# Designing a minibinder against a glutamine amidotransferase domain

The target is a glutamine amidotransferase domain-containing protein from Pseudomonadota.

Target sequence: MSRNPVKEIGWGKVSVAESAEAQRWFGHAAPAFRSFHWHGETFSIPPGAQRLLWSAHCGNQAFSLGNSLGMQCHIEMTPEMIASWCESGAREIVRSADSPGVQHGVEITADLDARLRGLHAVADGVYARWIENLRR

Starting binder: MDFDLINFLYLSGPKAYFEIYVFNKKGEEFFKLRIEFDFKNNKYKAEFEFDEKLYEEFKNESESSAKRLRKIIAKYINFYKDLFKKLLKKLEKQ

A model of the two together, with the target as the first chain:
């Protein structure tokens, strides 16, 4: 039975898979964290890849394959990026307002400094893991 | 908006990639951008792929949407160039 995609725009919970690989990349954020989303569909993860993150509305948020980590949710956001995406996507937000996964600009920017501090702590851990791998 | 976007950040060995895929309202992909930064060789590369027929159809339906798309793409390029610069600094300090 195929799964209908739910559009996700804004802040949403992402769960960290329990596998050893998921804990290597995201164990510092386990069992879950709030990430930033902007997507109407997800893609299938590559053959042989492991799913590392998932959300209630989207089964595939991050994966690894070999030395590669791919992410659909956005751990890299800055205040400037969020402001720019809200401006560029304002019509998309209004058009999609009935989706349970869509927030409007006021919700997206609420408590933004605290939300981004939390997200950046997750991102810093991921970047540190990546840097360690480069040095081995 | 007359198009949909999906985008990804990848960390793969000594490289980082940003990819963006653009779809028309029928769900057909008509544009792809890939930005790569190779931190080992300090080399930047950008690659474009587009379907000329689908892009012309998209543009003919709404020239203003095509202009908005180009502006959005330019902003993404700048944002991810800035991200890669930040990652380079992290690598150099450690």
């Amino acid at each position: 039975m195929s799964r209908n995609p739910v559009k996700e725009i804004g802040w949403g919970k992402v769960s960290v898979a329990e596998s050893a690989e998921a804990q290597r990349w995201f164990g510092h954020a386990a069992p879950a964290f709030r990430s930033f989303h902007w997507h109407g569909e997800t893609f299938s993860i590559p053959p042989g890849a492991q799913r590392l993150l998932w959300s209630a509305h989207c089964g595939n948020q991050a994966f690894s394959l070999g030395n590669s980590l791919g992410m659909q949710c956005h751990i890299e956001m800055t205040p400037e990026m969020i402001a720019s995406w809200c401006e560029s996507g304002a019509r998309e937000i209004v058009r999609s307002a009935d989706s349970p996964g869509v927030q409007h600009g006021v919700e997206i920017t609420a408590d933004l400094d605290a939300r981004l501090r939390g997200l950046h702590a997750v991102a810093d851990g991921v970047y540190a893991r990546w840097i360690e791998n480069l040095r081995r | 908006m007359d198009f949909d976007l999906i985008n990804f950040l990848y960390l793969s060995g000594p490289k980082a990639y940003f990819e963006i895929y653009v779809f028309n309202k029928k769900g057909e992909e008509f544009f792809k951008l890939r930005i790569e930064f190779d931190f080992k060789n300090n080399k930047y590369k950008a690659e474009f792929e587009f379907d000329e027929k689908l892009y012309e159809e998209f543009k003919n339906e709404s020239e203003s949407s095509a202009k908005r798309l180009r502006k959005i793409i330019a902003k993404y390029i700048n944002f991810y160039k800035d991200l890669f610069k930040k990652l380079l600094k992290k690598l150099e300090k450690q």

All structures and outcomes described here are model predictions, not experimental measurements.

## The first strand and the surfaces beside it

The first step, L9G with R68W and L87Y, is predicted to be strongly deleterious. Binder G9 keeps the backbone hydrogen bond to target M71 but loses leucine's packing against M71 and E76. In the binder's second helix, Y87 exchanges target W130 for I131, and W68 gains hydrogen bonds to target S84 and S88. The pose shifts, and the lost packing may outweigh those gains.

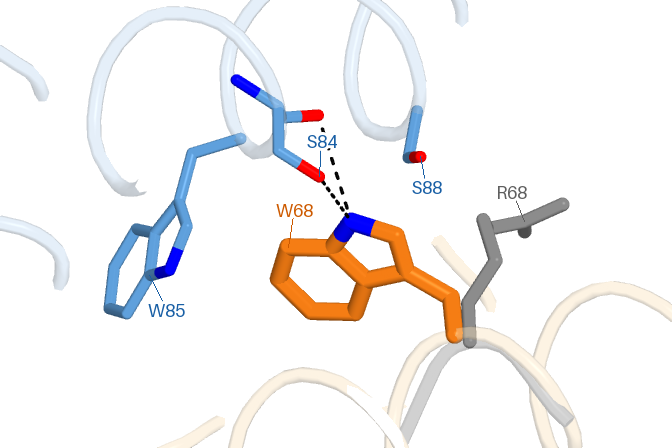
R68W near target S84, W85 and S88, with the old binder overlaid on the new pose, the old side chain gray, the new one orange and target residues blue. Only one of the repeated predictions is pictured each time, with dashes for its possible hydrogen bonds; only those that persist from model to model count as bonds in the text.

F39Y, in a binder loop, is predicted to be deleterious. Tyrosine keeps the contact with target W130 and adds L134, but binder L9, S12 and F79 lose some packing. The hydroxyl may suit this nonpolar patch poorly.

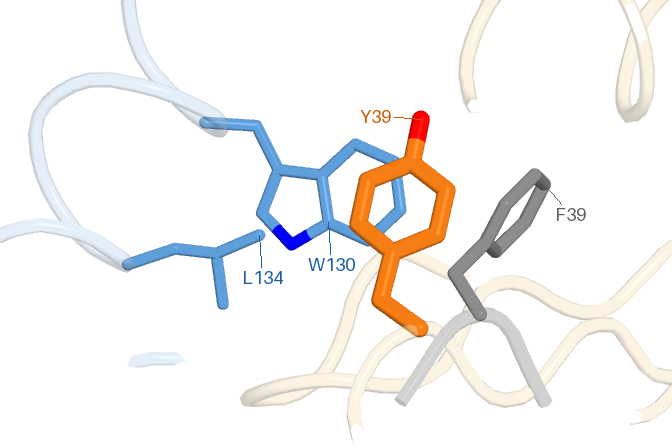
F39Y beside target W130 and L134.

For L9V, L11Y and F39L together, the prediction is deleterious. The shorter binder V9 stays backbone-bonded but gives up packing against target M71 and E76. Binder Y11 and L39 keep their partners and add target L69 and L134, respectively. The loss at position 9 is a plausible cause, though not an isolated one.

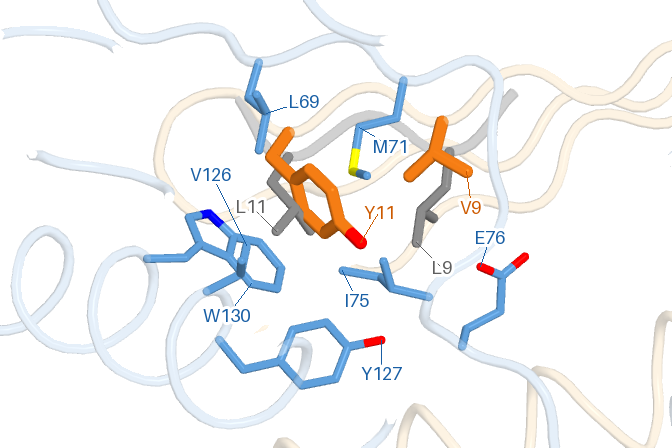
L11Y and L9V among target L69, M71, E76, Y127 and W130.

Combining L5I, Y10F and N24Q is predicted to be beneficial, and this design becomes the parent. Binder F10 lies against target F63 and G70 as tyrosine did, so the hydroxyl seems dispensable. Binder I5 only grazes target W38, and Q24 has no lasting contact. A new backbone hydrogen bond joins binder G13 to target N67, perhaps securing the strand's end, but no single change can take the credit.

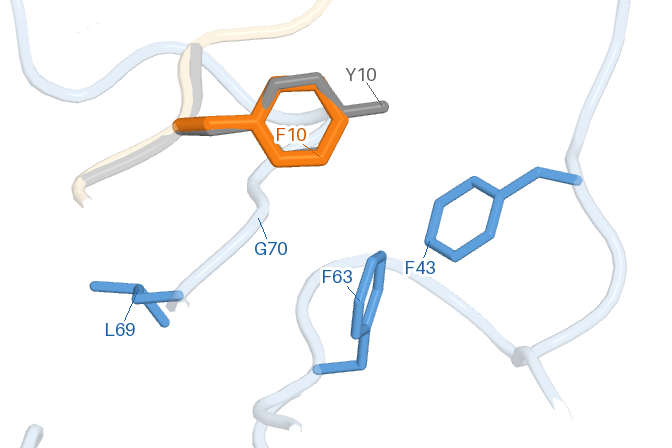
Y10F with target F43, F63, L69 and G70.

The next step, I5S with L11I and F23R, is predicted to be strongly deleterious. Binder S5 remains peripheral, and R23 gains a salt bridge to target E41. However, binder I11 loses target Y127, and the bond from binder G13 to target N67 disappears. Isoleucine branches close to the backbone and may fit this aromatic surface less well than leucine.

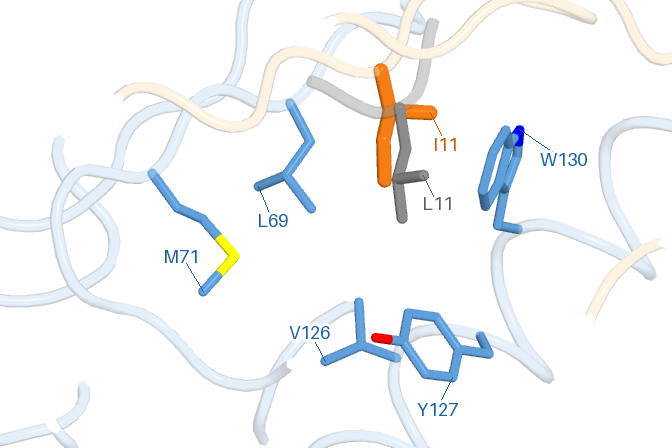
L11I among target L69, M71, Y127 and W130.

N7S alone is predicted to be neutral, and the parent stays. Serine hydrogen-bonds to target H74 as asparagine does, so either small polar side chain seems adequate.

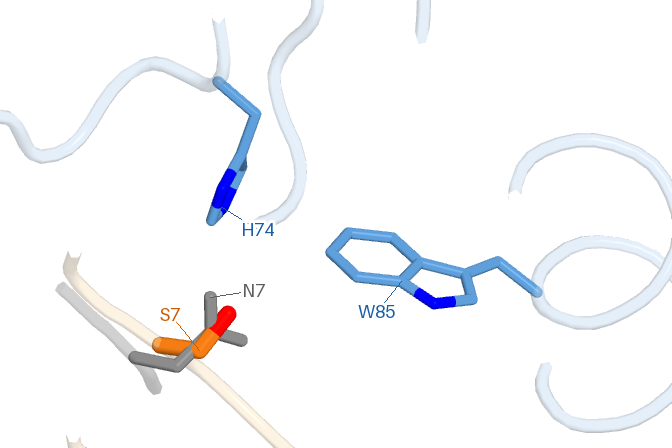
N7S near target H74 and W85.

A strongly deleterious result is predicted for L11N, F39Y and K90Q. The binder adopts a different pose in which none of the three holds a stable contact. Gone are binder L11's backbone bond to target L69, its packing against Y127 and W130, binder F39's contact with W130, and binder K90's salt bridge to target D124. Making the hydrophobic position 11 polar probably contributes.

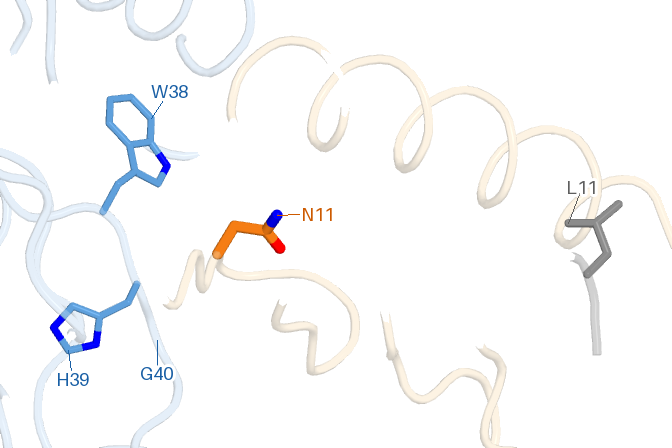
L11N with target W38, H39 and G40, the old binder overlaid on the new pose.

D2Y, F8V and L9V are together predicted to be strongly deleterious. Binder Y2 cannot keep aspartate's salt bridge to target R95, and V8 leaves target F43 and Q72. In a different pose, binder V9 pairs with the backbone of target L69 instead of M71. This suggests that the larger side chains help keep the strand in register.

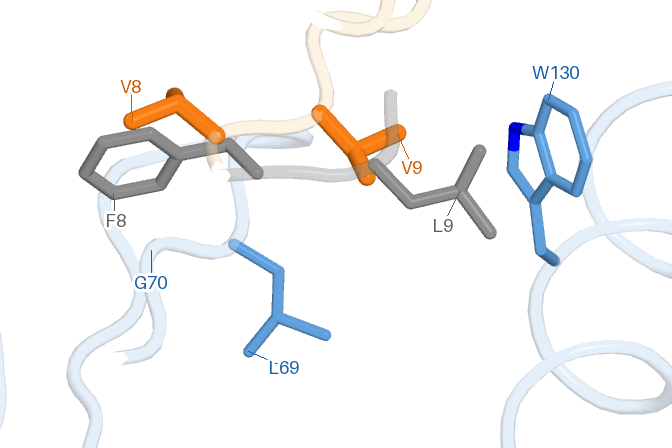
L9V and F8V near target L69, G70 and W130, the old binder overlaid on the new pose.

The combination of F10Q, S12P and L91F is predicted to be deleterious. Binder Q10 leaves target F63 and G70, and P12, lacking a hydroxyl or backbone NH, loses the hydrogen bond to target S68. At the end of the binder's helix, F91 keeps target L134 but loses I131 and R135. The pose shifts, and any of these losses could matter.

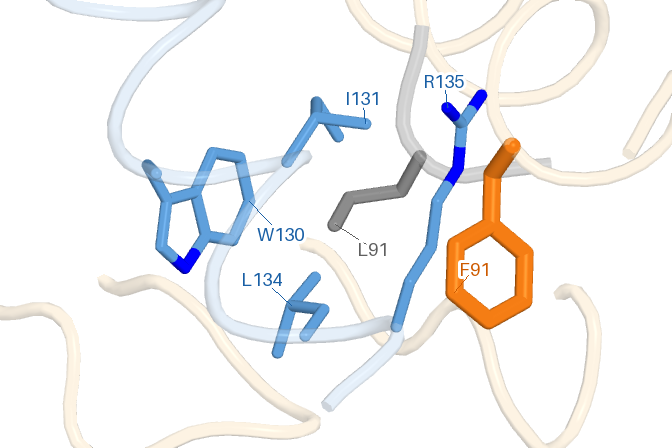
L91F beside target W130, I131, L134 and R135.

## The second helix and the start of the strand

Y76H is predicted to be beneficial and is carried into the new parent. The smaller ring rests against target W85, as tyrosine did. Binder D4 gains contact with target E92, while other contacts vanish, including binder N7's hydrogen bond to target H74. The contacts do not explain the gain.

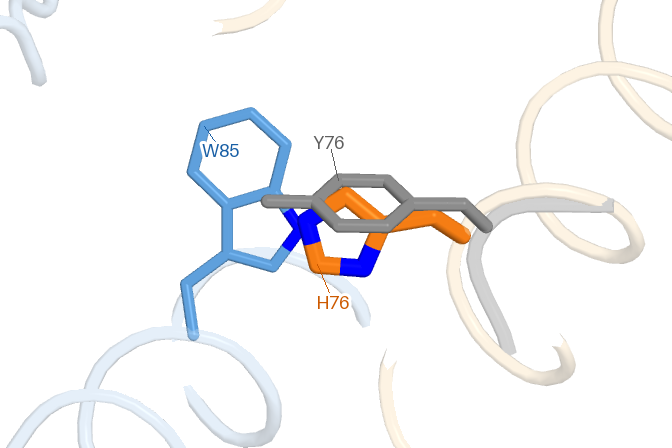
Y76H against target W85.

Changing the strand with F3Q, I6A and F10L is predicted to be strongly deleterious. Binder Q3 loses a backbone hydrogen bond to target R95, A6 no longer reaches target H39 and E41, and L10 only brushes the target strand, without touching F63. Each side chain is smaller, so the cost may be cumulative.

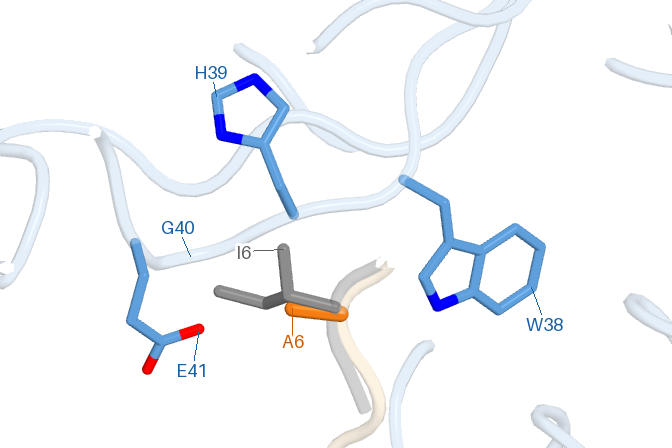
I6A near target W38, H39, G40 and E41.

With F8L, L83Y and L91E, the predicted effect is strongly deleterious. Binder L8 retains target F43 and Q72, and Y83 adds a hydrogen bond to target Y127. Binder E91 loses target L134 and R135 and places a charge beside target I131, a likely penalty. The backbone bond from binder G13 to target N67 also goes.

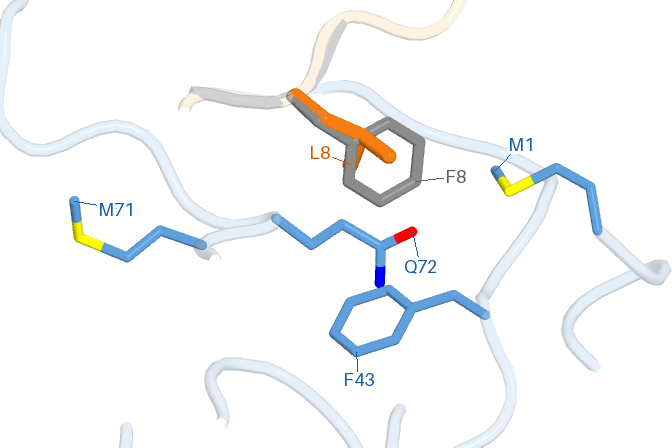
F8L among target M1, F43, M71 and Q72.

N7S, F8R and R68Y are jointly predicted to be beneficial, and all three enter the parent. Binder R8 still lies against target F43 and now hydrogen-bonds to Q72, a good match for a long side chain with a polar tip. Binder Y68 makes only light contact but removes a positive charge from beside target R91. Binder S7 sits loosely near target W85. Since N7S was neutral earlier, the other two changes are the likelier contributors.

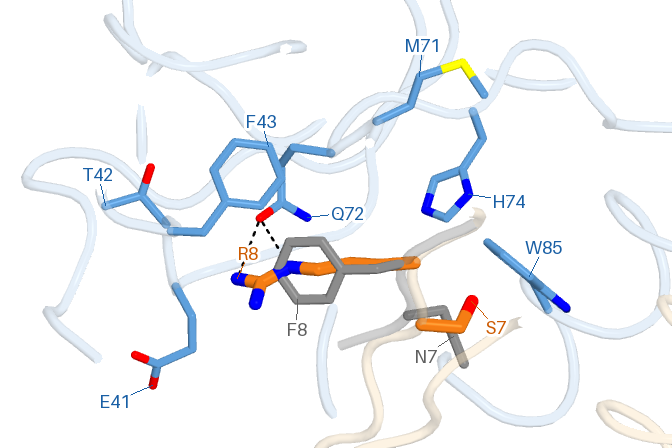
F8R and N7S near target F43, Q72, H74 and W85.

## Along the strand and its adjoining loop

L11M alone is predicted to be strongly deleterious. Methionine keeps the backbone bond to target L69 and touches Y127 and W130, losing only the packing against L69. That loss is probably not the whole explanation, since tyrosine and isoleucine both touched L69 in deleterious steps. Leucine's particular shape may be what counts.

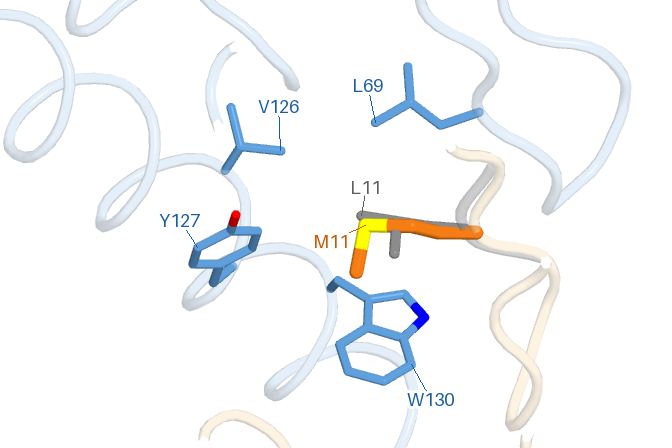
L11M among target L69, V126, Y127 and W130.

A neutral effect is predicted for G13P, which is not kept. Proline gives up backbone hydrogen bonds to target N67 and W130, but its ring nestles against both and against N133 and L134. The new packing seems to offset the lost bonds.

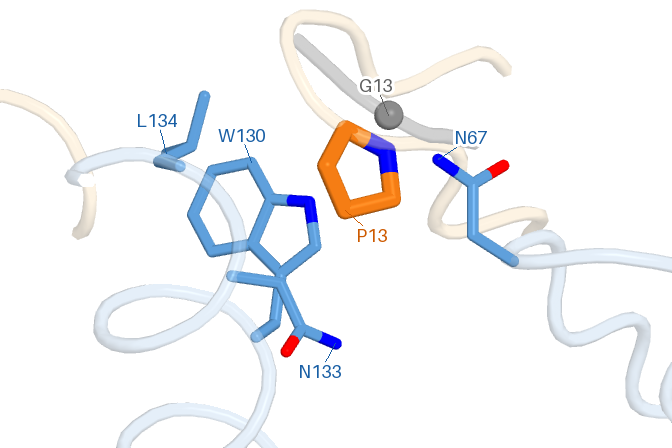
G13P with target N67, W130, N133 and L134.

Together, R8F, K15Y and H76R are predicted to be deleterious. Binder F8 touches target M1, F43 and Q72 but cannot make arginine's hydrogen bond. Binder Y15 skims target W130 as lysine did, and R76 stays against target W85. The missing bond or the loss of the histidine ring could be responsible.

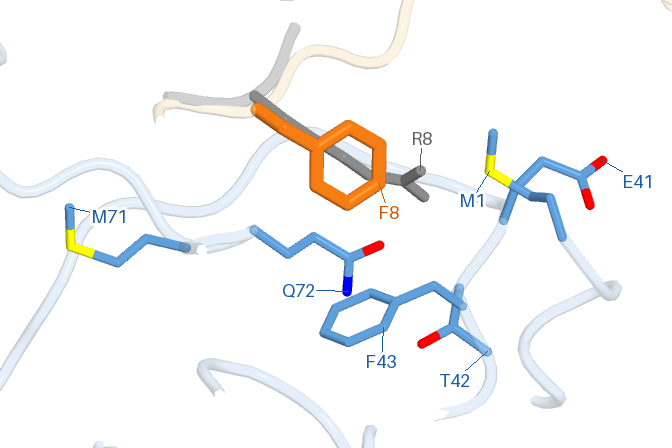
R8F near target M1, F43, M71 and Q72.

## What the target wants from a binder

The best design comes from the N7S, F8R and R68Y step and also carries L5I, Y10F, N24Q and Y76H. Its interface is confidently modelled, and overall the changes are predicted to be strongly beneficial relative to the start.

Final binder: MDFDIISRLFLSGPKAYFEIYVFQKKGEEFFKLRIEFDFKNNKYKAEFEFDEKLYEEFKNESESSAKYLRKIIAKHINFYKDLFKKLLKKLEKQ

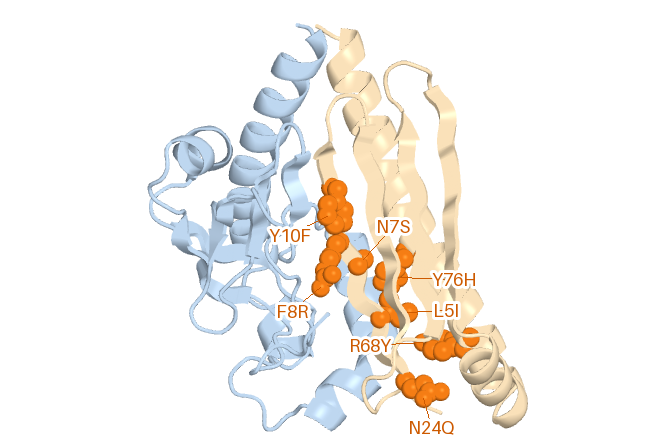
The whole final complex, with the target pale blue, the binder pale orange and side chains that differ from the start as orange spheres.

The predictions favor a binder strand whose backbone pairs with target M71, L69 and N67 through positions 9, 11 and 13. The clearest side-chain preference is binder L11, against target Y127 and W130, where even methionine is costly. Evidence from combined changes also favors binder L9 over target M71, F10 against target F63, and R8 spanning target F43 and Q72. Binder position 7 accepts asparagine or serine, and 13 accepts glycine or proline.

Beside the strand, the predictions favor phenylalanine over tyrosine at binder position 39, and histidine over tyrosine at 76, against target W85. Binder F79, L83, L87 and L91 supply hydrophobic packing along the helix. Salt bridges flank this core, from binder D2 and D4 to target R95 and from binder K90 to target D124.

The predictions argue against shrinking the strand's packing side chains, putting polar groups at binder positions 11 or 91 and, more tentatively, leaving a positive charge near target R91. Extra contacts alone are a poor guide, since several designs gain them and still fare worse.